Mutations in a minibinder designed against a bacterial nucleotidyltransferase

The target is a bacterial nucleotidyltransferase, possibly a single domain of it. The site spans an N-terminal helix, several strands bearing charged and aromatic side chains, a tryptophan-containing loop and the C-terminal tail. All structures and binding effects described here are predicted by computation, not measured in a laboratory.

Target sequence: MTQGLRRLGAPRPVAVCAGPGGVPATISRARVEAVREEWVVEDRWWTGEPVRRRYFELVLADGRDVVVFRELEERRWYEQRG

Starting binder, 80 residues: GISVVSLDGDIAVLEIDGVEFTIDLTENSANNSVEQYEDDENLYVFKDRERAEGKTYYIQVLFEVVDDEIRILGLKASVQ

Backbone model:
Amino acid sequence: MTQGLRRLGAPRPVAVCAGPGGVPATISRARVEAVREEWVVEDRWWTGEPVRRRYFELVLADGRDVVVFRELEERRWYEQRG
Amino acid sequence: GISVVSLDGDIAVLEIDGVEFTIDLTENSANNSVEQYEDDENLYVFKDRERAEGKTYYIQVLFEVVDDEIRILGLKASVQ
């Protein structure tokens, strides 16, 4: 029933070097080859303190597809686990 | 709006502006993730990107797990 929740995890901090417009250029040591999509969502909308997250779906030079995000009021980046 | 059509175990069927989406609330992939918000007891948010009818739907489902059963507490969607 809820057995799929066995693999839950919070996003993990990740080092990002951003280029023009705040678009990621590297993720840790991997160069970003392409940006598949960029979008903004409101997180914690069910609380009195919502925040906005700017997401990027990226293709890295090593062939991985990753999703990273940054909260607009913070400078830290996170990788979405999935 | 957005509403729940059905919930069977981990599988929810949602309707957003007349379009139905079948989602696994526990699946993590490139298009969706489940995050636990530990400062609020057993709260989870399923976040999803779906493409349908030339639009992109950004869907969030707030839910809790009690005695291994999912209870949906809130829904949010935006469409581009």
């Amino acid at each position: 029933m809820t057995q799929g929740l066995r693999r839950l995890g919070a996003p993990r901090p990740v080092a990002v070097c951003a280029g023009p417009g705040g678009v990621p250029a590297t993720i840790s040591r991997a160069r970003v080859e392409a940006v598949r999509e960029e979008w903004v969502v409101e997180d914690r909308w069910w609380t009195g303190e919502p925040v906005r997250r700017r997401y990027f779906e990226l293709v890295l030079a090593d062939g991985r597809d990753v999703v990273v995000f940054r909260e607009l009021e913070e400078r830290r980046w996170y990788e979405q686990r999935g | 709006g957005i509403s729940v059509v059905s919930l069977d175990g981990d599988i929810a069927v949602l309707e957003i502006d007349g379009v139905e989406f079948t989602i696994d609330l526990t699946e993590n992939s490139a298009n969706n993730s489940v995050e636990q918000y530990e400062d609020d007891e057993n709260l989870y948010v399923f976040k999803d990107r779906e493409r349908a009818e030339g639009k992109t739907y950004y869907i969030q489902v707030l839910f809790e797990v009690v005695d291994d059963e999912i209870r949906i507490l809130g829904l949010k969607a935006s469409v581009q």

Each round mutates the binder and compares the variant with the parent sequence, the best design up to that point.

Round 1. R49S replaces a strand arginine that forms salt bridges with target E37 and E57 and lies against target W39. Predicted binding falls sharply. The variant cannot be placed reliably on the target, probably because serine has neither the charge nor the reach for this acidic patch.

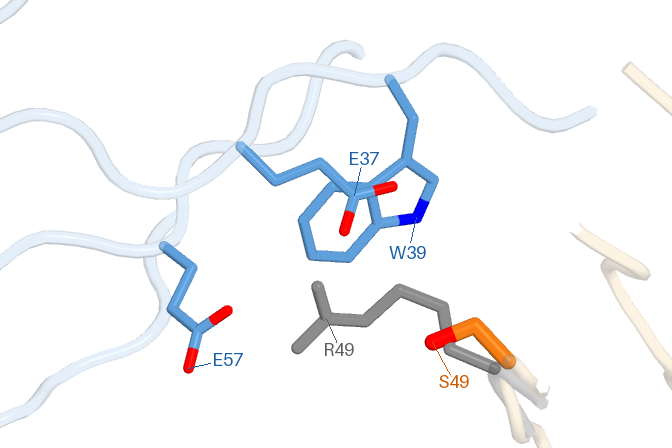
R49S overlaid on the parent's pose near target E37, W39 and E57, with the old side chain gray, the new one orange and target residues blue. Dashes in these pictures mark polar contacts in a single prediction; only those that persist from model to model count as bonds in the text.

Round 2. D40Y changes a loop residue with no stable target contact. It does essentially nothing to predicted binding. The tyrosine finds no lasting partner either, so the position seems to lie outside the interface.

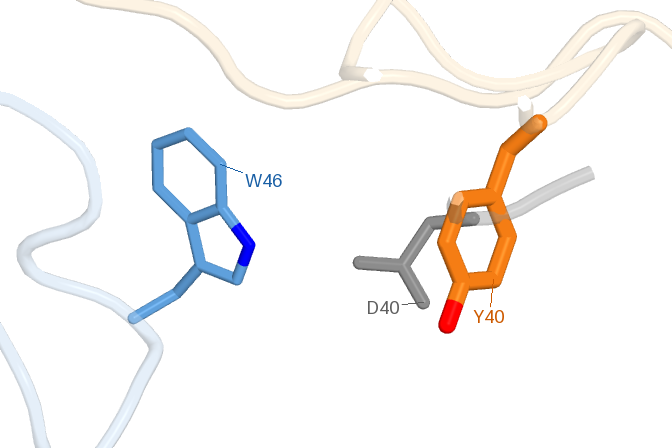
D40Y, shown with target W46.

Round 3. E35K reverses the charge of a strand glutamate that rests on target P11 and pairs with target R53, close to the like-charged target D43. The mutation appears to impair modelled binding severely. No dependable complex emerges, which suggests that pairing with R53 matters more than relieving repulsion from D43.

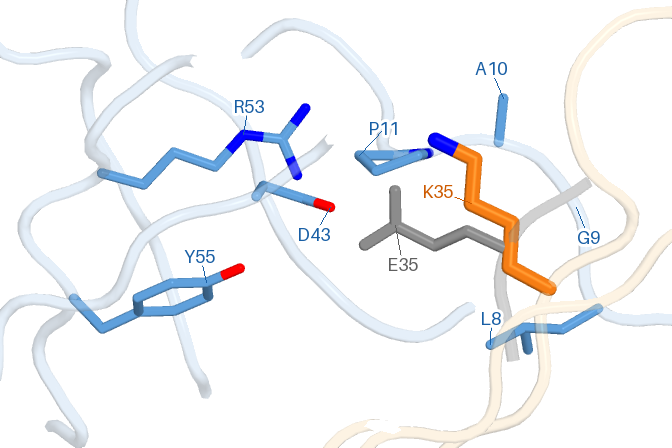
E35K, with target P11, D43 and R53.

Round 4. Y37D replaces a loop tyrosine that hydrogen-bonds to target D43 and lies against target R44 and W46. Following the mutation, predicted binding is enhanced, and Y37D enters the parent sequence. The aspartate only grazes W46, so the contacts do not explain the gain, although a negative charge may suit the nearby target arginines.

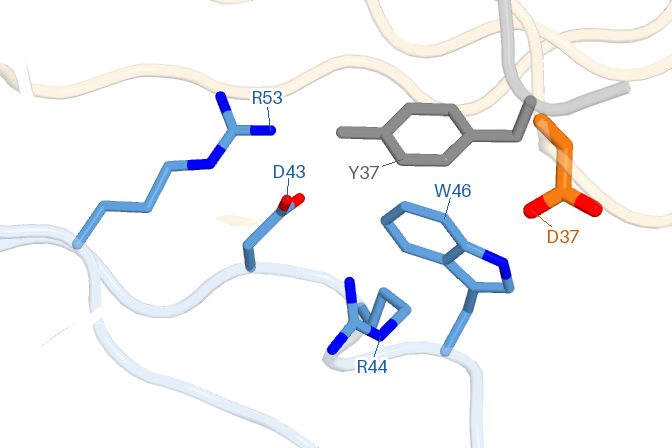
Y37D, with target D43, R44, W46 and R53.

Round 5. N28T alters a loop residue in marginal contact with target L8, R81 and G82. In the prediction, the variant looks like neither a better nor a worse binder than the parent. Threonine just brushes L8, and little seems to be at stake.

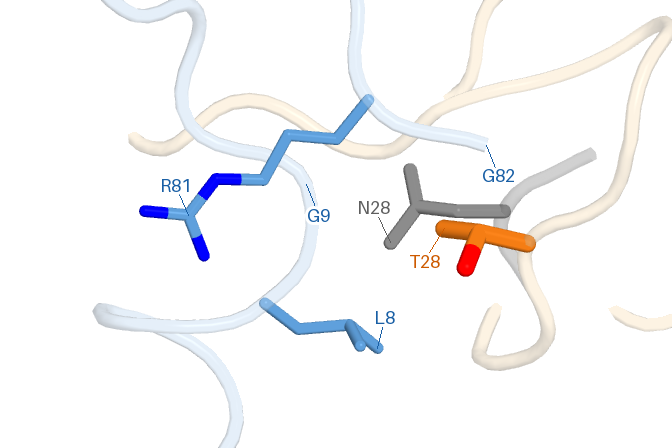
N28T, with target L8, R81 and G82.

Round 6. R49K substitutes lysine for the arginine that engages target E37, E57 and W39. Predicted binding moves downward, though less steeply than with serine. Lysine keeps the salt bridges and the contact with W39. Charge therefore seems to do much of the work, while arginine's broad, flat guanidinium group may fit the carboxylates and the ring better.

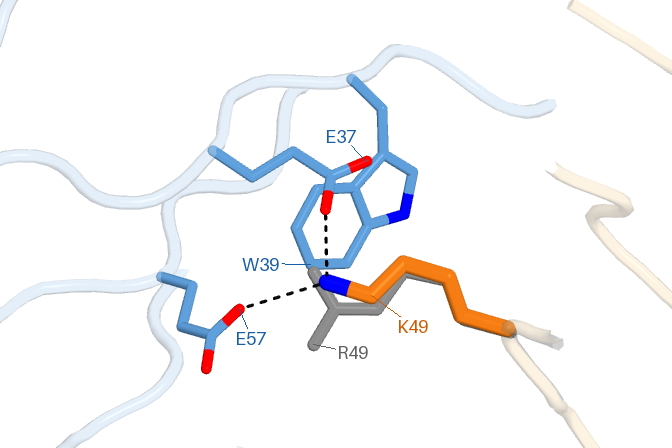
R49K, with target E37, W39 and E57.

Round 7. E35K+Y58L removes the partner of target R53 together with a strand tyrosine that hydrogen-bonds to target E37 and covers target W39 and V41. The pair greatly reduces predicted binding. No reliable binding mode remains. Leucine lacks the hydroxyl and the ring, but E35K was already very damaging alone, so the cost of Y58L is unknown.

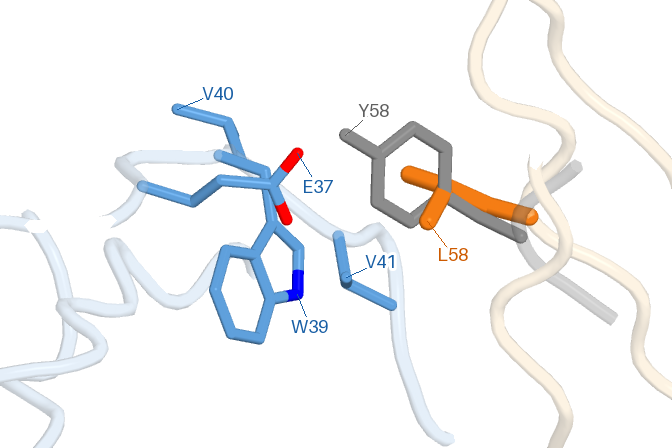
Y58L, with target E37, W39 and V41.

Round 8. E35K+L43M combines the same charge reversal with a change to a strand leucine that skims target W46. This appears to impair modelled binding heavily. Methionine still skims W46, while lysine loses the R53 salt bridge and only brushes target L8 through P11. Binder Q36 and D39 pick up target R7 and R44, respectively, but binder S33 and V34 release target Q80 and L8. The interface seems to shift, and E35K could account for the loss.

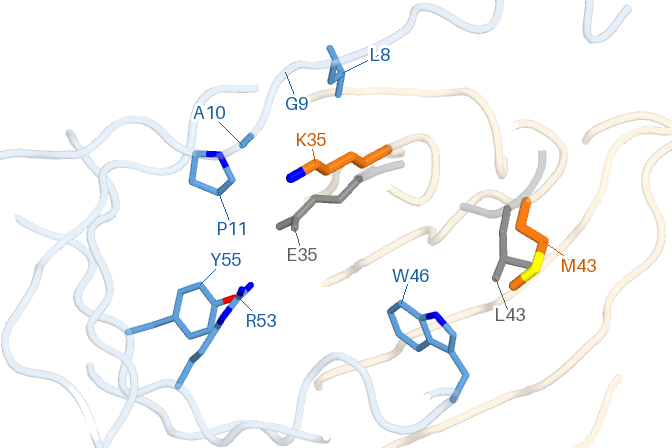
E35K+L43M, with target L8, P11, W46 and R53.

Round 9. Y44Q+L62Q replaces strand residues that sit against target L5 (Y44) and target W45 and W46 (L62). Following these mutations, predicted binding is greatly reduced. The complex can no longer be modelled with confidence. Polar amides are probably poor partners for these nonpolar surfaces, though the effects cannot be separated.

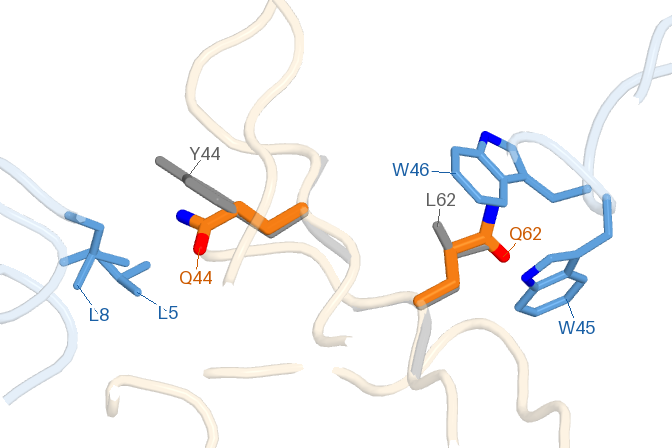
Y44Q+L62Q overlaid on the parent's pose, with target L5, L8, W45 and W46.

Round 10. V34T adds polarity to a strand position resting on target L8. The variant looks much like the parent in predicted binding. Threonine keeps the contact, presumably because its branched shape resembles that of valine.

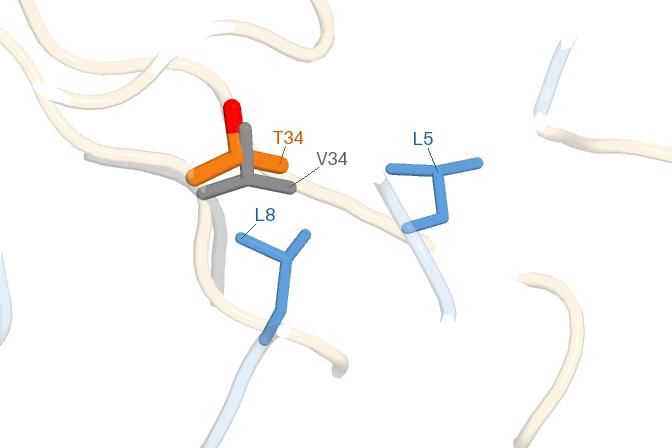
V34T, with target L5 and L8.

Round 11. I70N changes a strand isoleucine that touched target T2 in the starting design but has no persistent contact in the current parent. Predicted binding drops steeply. No trustworthy placement is found, and direct contacts do not explain why. The isoleucine may support the binder's own fold.

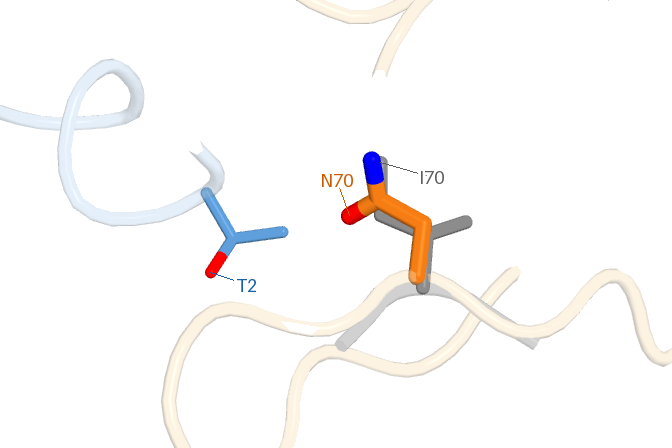
I70N overlaid on the parent's pose, with target T2.

Round 12. A30L enlarges a loop residue that only just reaches target V67 and Q80. It improves predicted binding and is carried forward. Leucine settles against target D65, V66 and V67, and the backbone at binder positions 29 and 30 hydrogen-bonds to Q80. The larger nonpolar side chain probably fills unused space and steadies the loop.

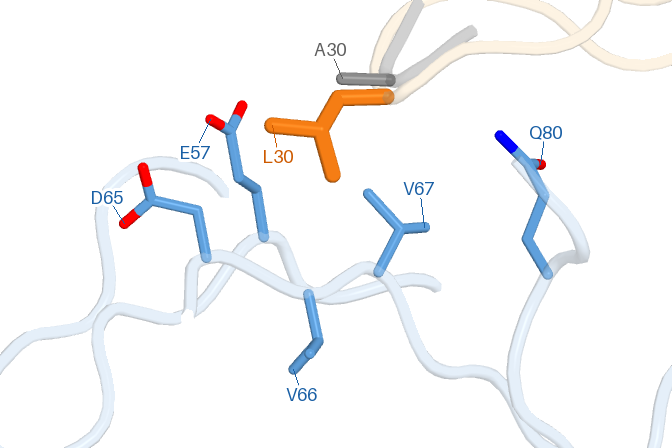
A30L, with target D65, V66, V67 and Q80.

Round 13. Y44W enlarges the aromatic residue lying on target L5. It appears to have no effect on modelled binding, and the parent is retained. Tryptophan makes the same contact, suggesting that either ring serves.

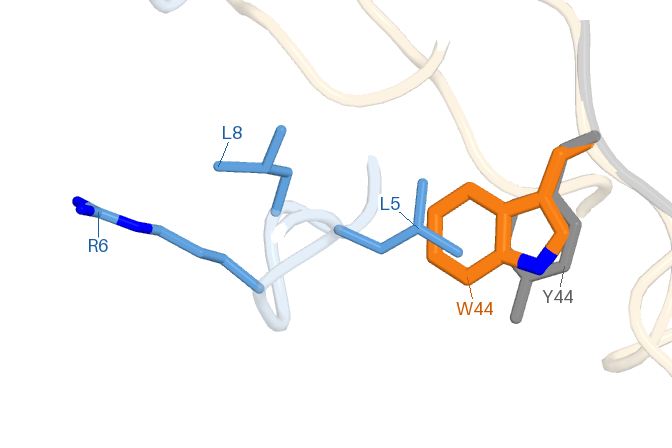
Y44W, with target L5, R6 and L8.

Round 14. N28T is tested in the parent carrying L30, where the asparagine rests on target G82. Following the mutation, predicted binding is unaltered. Threonine makes only glancing contact with target L8, R81 and G82, so the closer contact seems to contribute little.

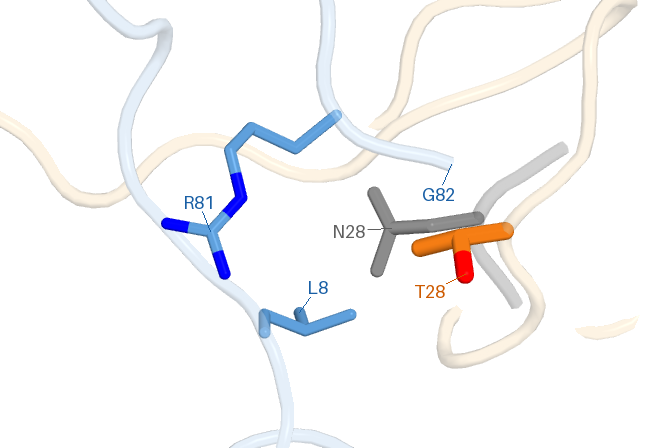
N28T, with target L8, R81 and G82.

Round 15. E35W+Y44E replaces the glutamate paired with target R53 and the tyrosine on target L5. The variant is predicted to be a far worse binder than the parent. It has no convincing docked arrangement. Losing the salt bridge, adding bulk and putting a charge against leucine are all plausible causes, and none is isolated.

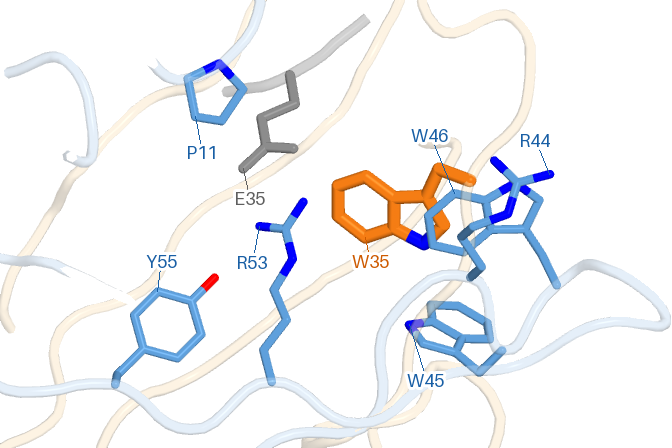
E35W overlaid on the parent's pose, with target P11, W46, R53 and Y55.

Round 16. D10M+Y44W changes a loop aspartate that grazes target T2, along with the tyrosine on target L5. Predicted binding moves upward, and both mutations join the parent sequence. Methionine lies against T2 and L5, and tryptophan keeps its contact with L5. Because Y44W alone was neutral in the same parent, the gain probably comes from D10M placing a flexible nonpolar chain on the helix, although the two may cooperate.

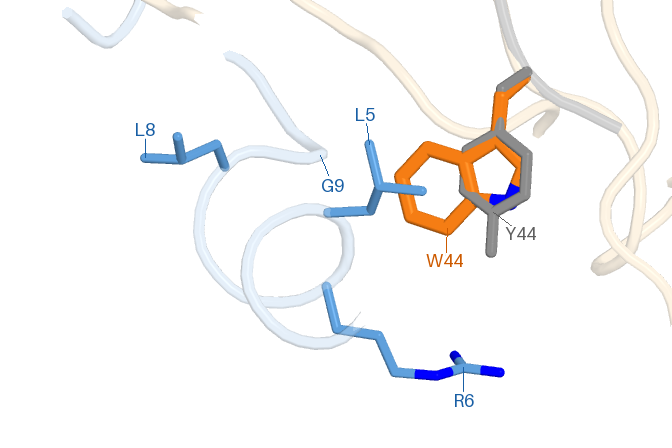
Y44W, with target L5, R6 and L8.

Round 17. N28T+Q36S changes the asparagine, now against target L8 and G82, and a strand glutamine with no stable target contact. The pair reduces predicted binding and is not kept. Threonine retains G82 but loses L8, serine finds no partner, and binder D68 gains a hydrogen bond to the backbone of target M1. N28T was neutral in earlier parents and Q36S was never tested alone, so the cause is unresolved.

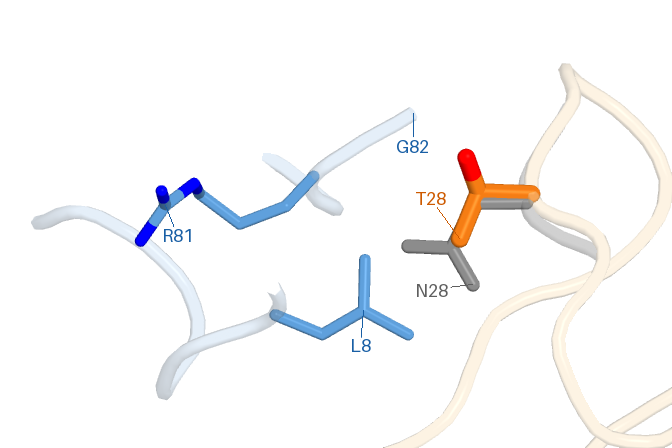
N28T, with target L8, R81 and G82.

The best design overall is that of round 16, carrying D10M+A30L+Y37D+Y44W. It is predicted to bind far better than the starting design, with a confidently modelled interface.

Final sequence: GISVVSLDGMIAVLEIDGVEFTIDLTENSLNNSVEQDEDDENLWVFKDRERAEGKTYYIQVLFEVVDDEIRILGLKASVQ

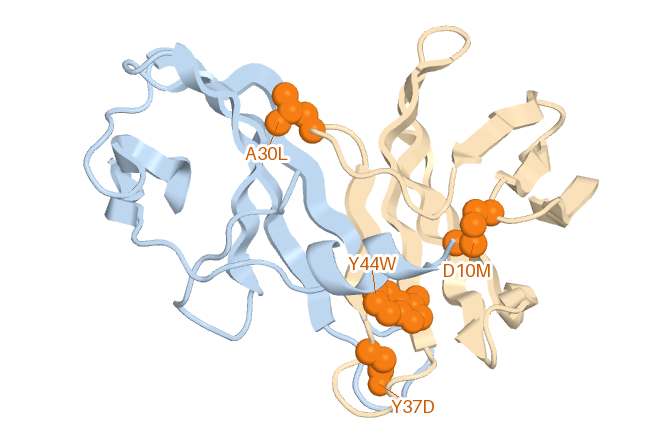
The final complex, with the target pale blue, the binder pale orange and the side chains that differ from the start as orange spheres.

The predictions favor a binder that matches the charges on the target's strands. Binder position 49 needs a long, positive side chain for target E37, E57 and W39, with arginine preferred to lysine. Position 35 favors glutamate opposite target R53, and every variant that replaced it fared far worse. Binder K47, R51 and K76 add salt bridges to target D43, E37 and E42, respectively, but were not varied.

Around these pairs, the predictions favor nonpolar coverage: leucine at binder position 30 against target D65 to V67, and methionine at position 10 with an aromatic ring at position 44 against target L5. Binder Y58 covers target W39 and V41, and binder L62 covers target W45 and W46, although neither was tested alone. Beside W46, aspartate is preferred to tyrosine at binder position 37. Binder positions 34 and 40, and position 28 when changed alone, tolerate the substitutions tried.

The changes to avoid, according to the predictions, are shortening binder R49, giving up the acid at position 35, and putting asparagine in place of I70 despite its lack of steady target contact. Replacing binder residues 44 or 62 with glutamine, or 44 with glutamate, also looks risky, though that evidence comes only from paired mutations.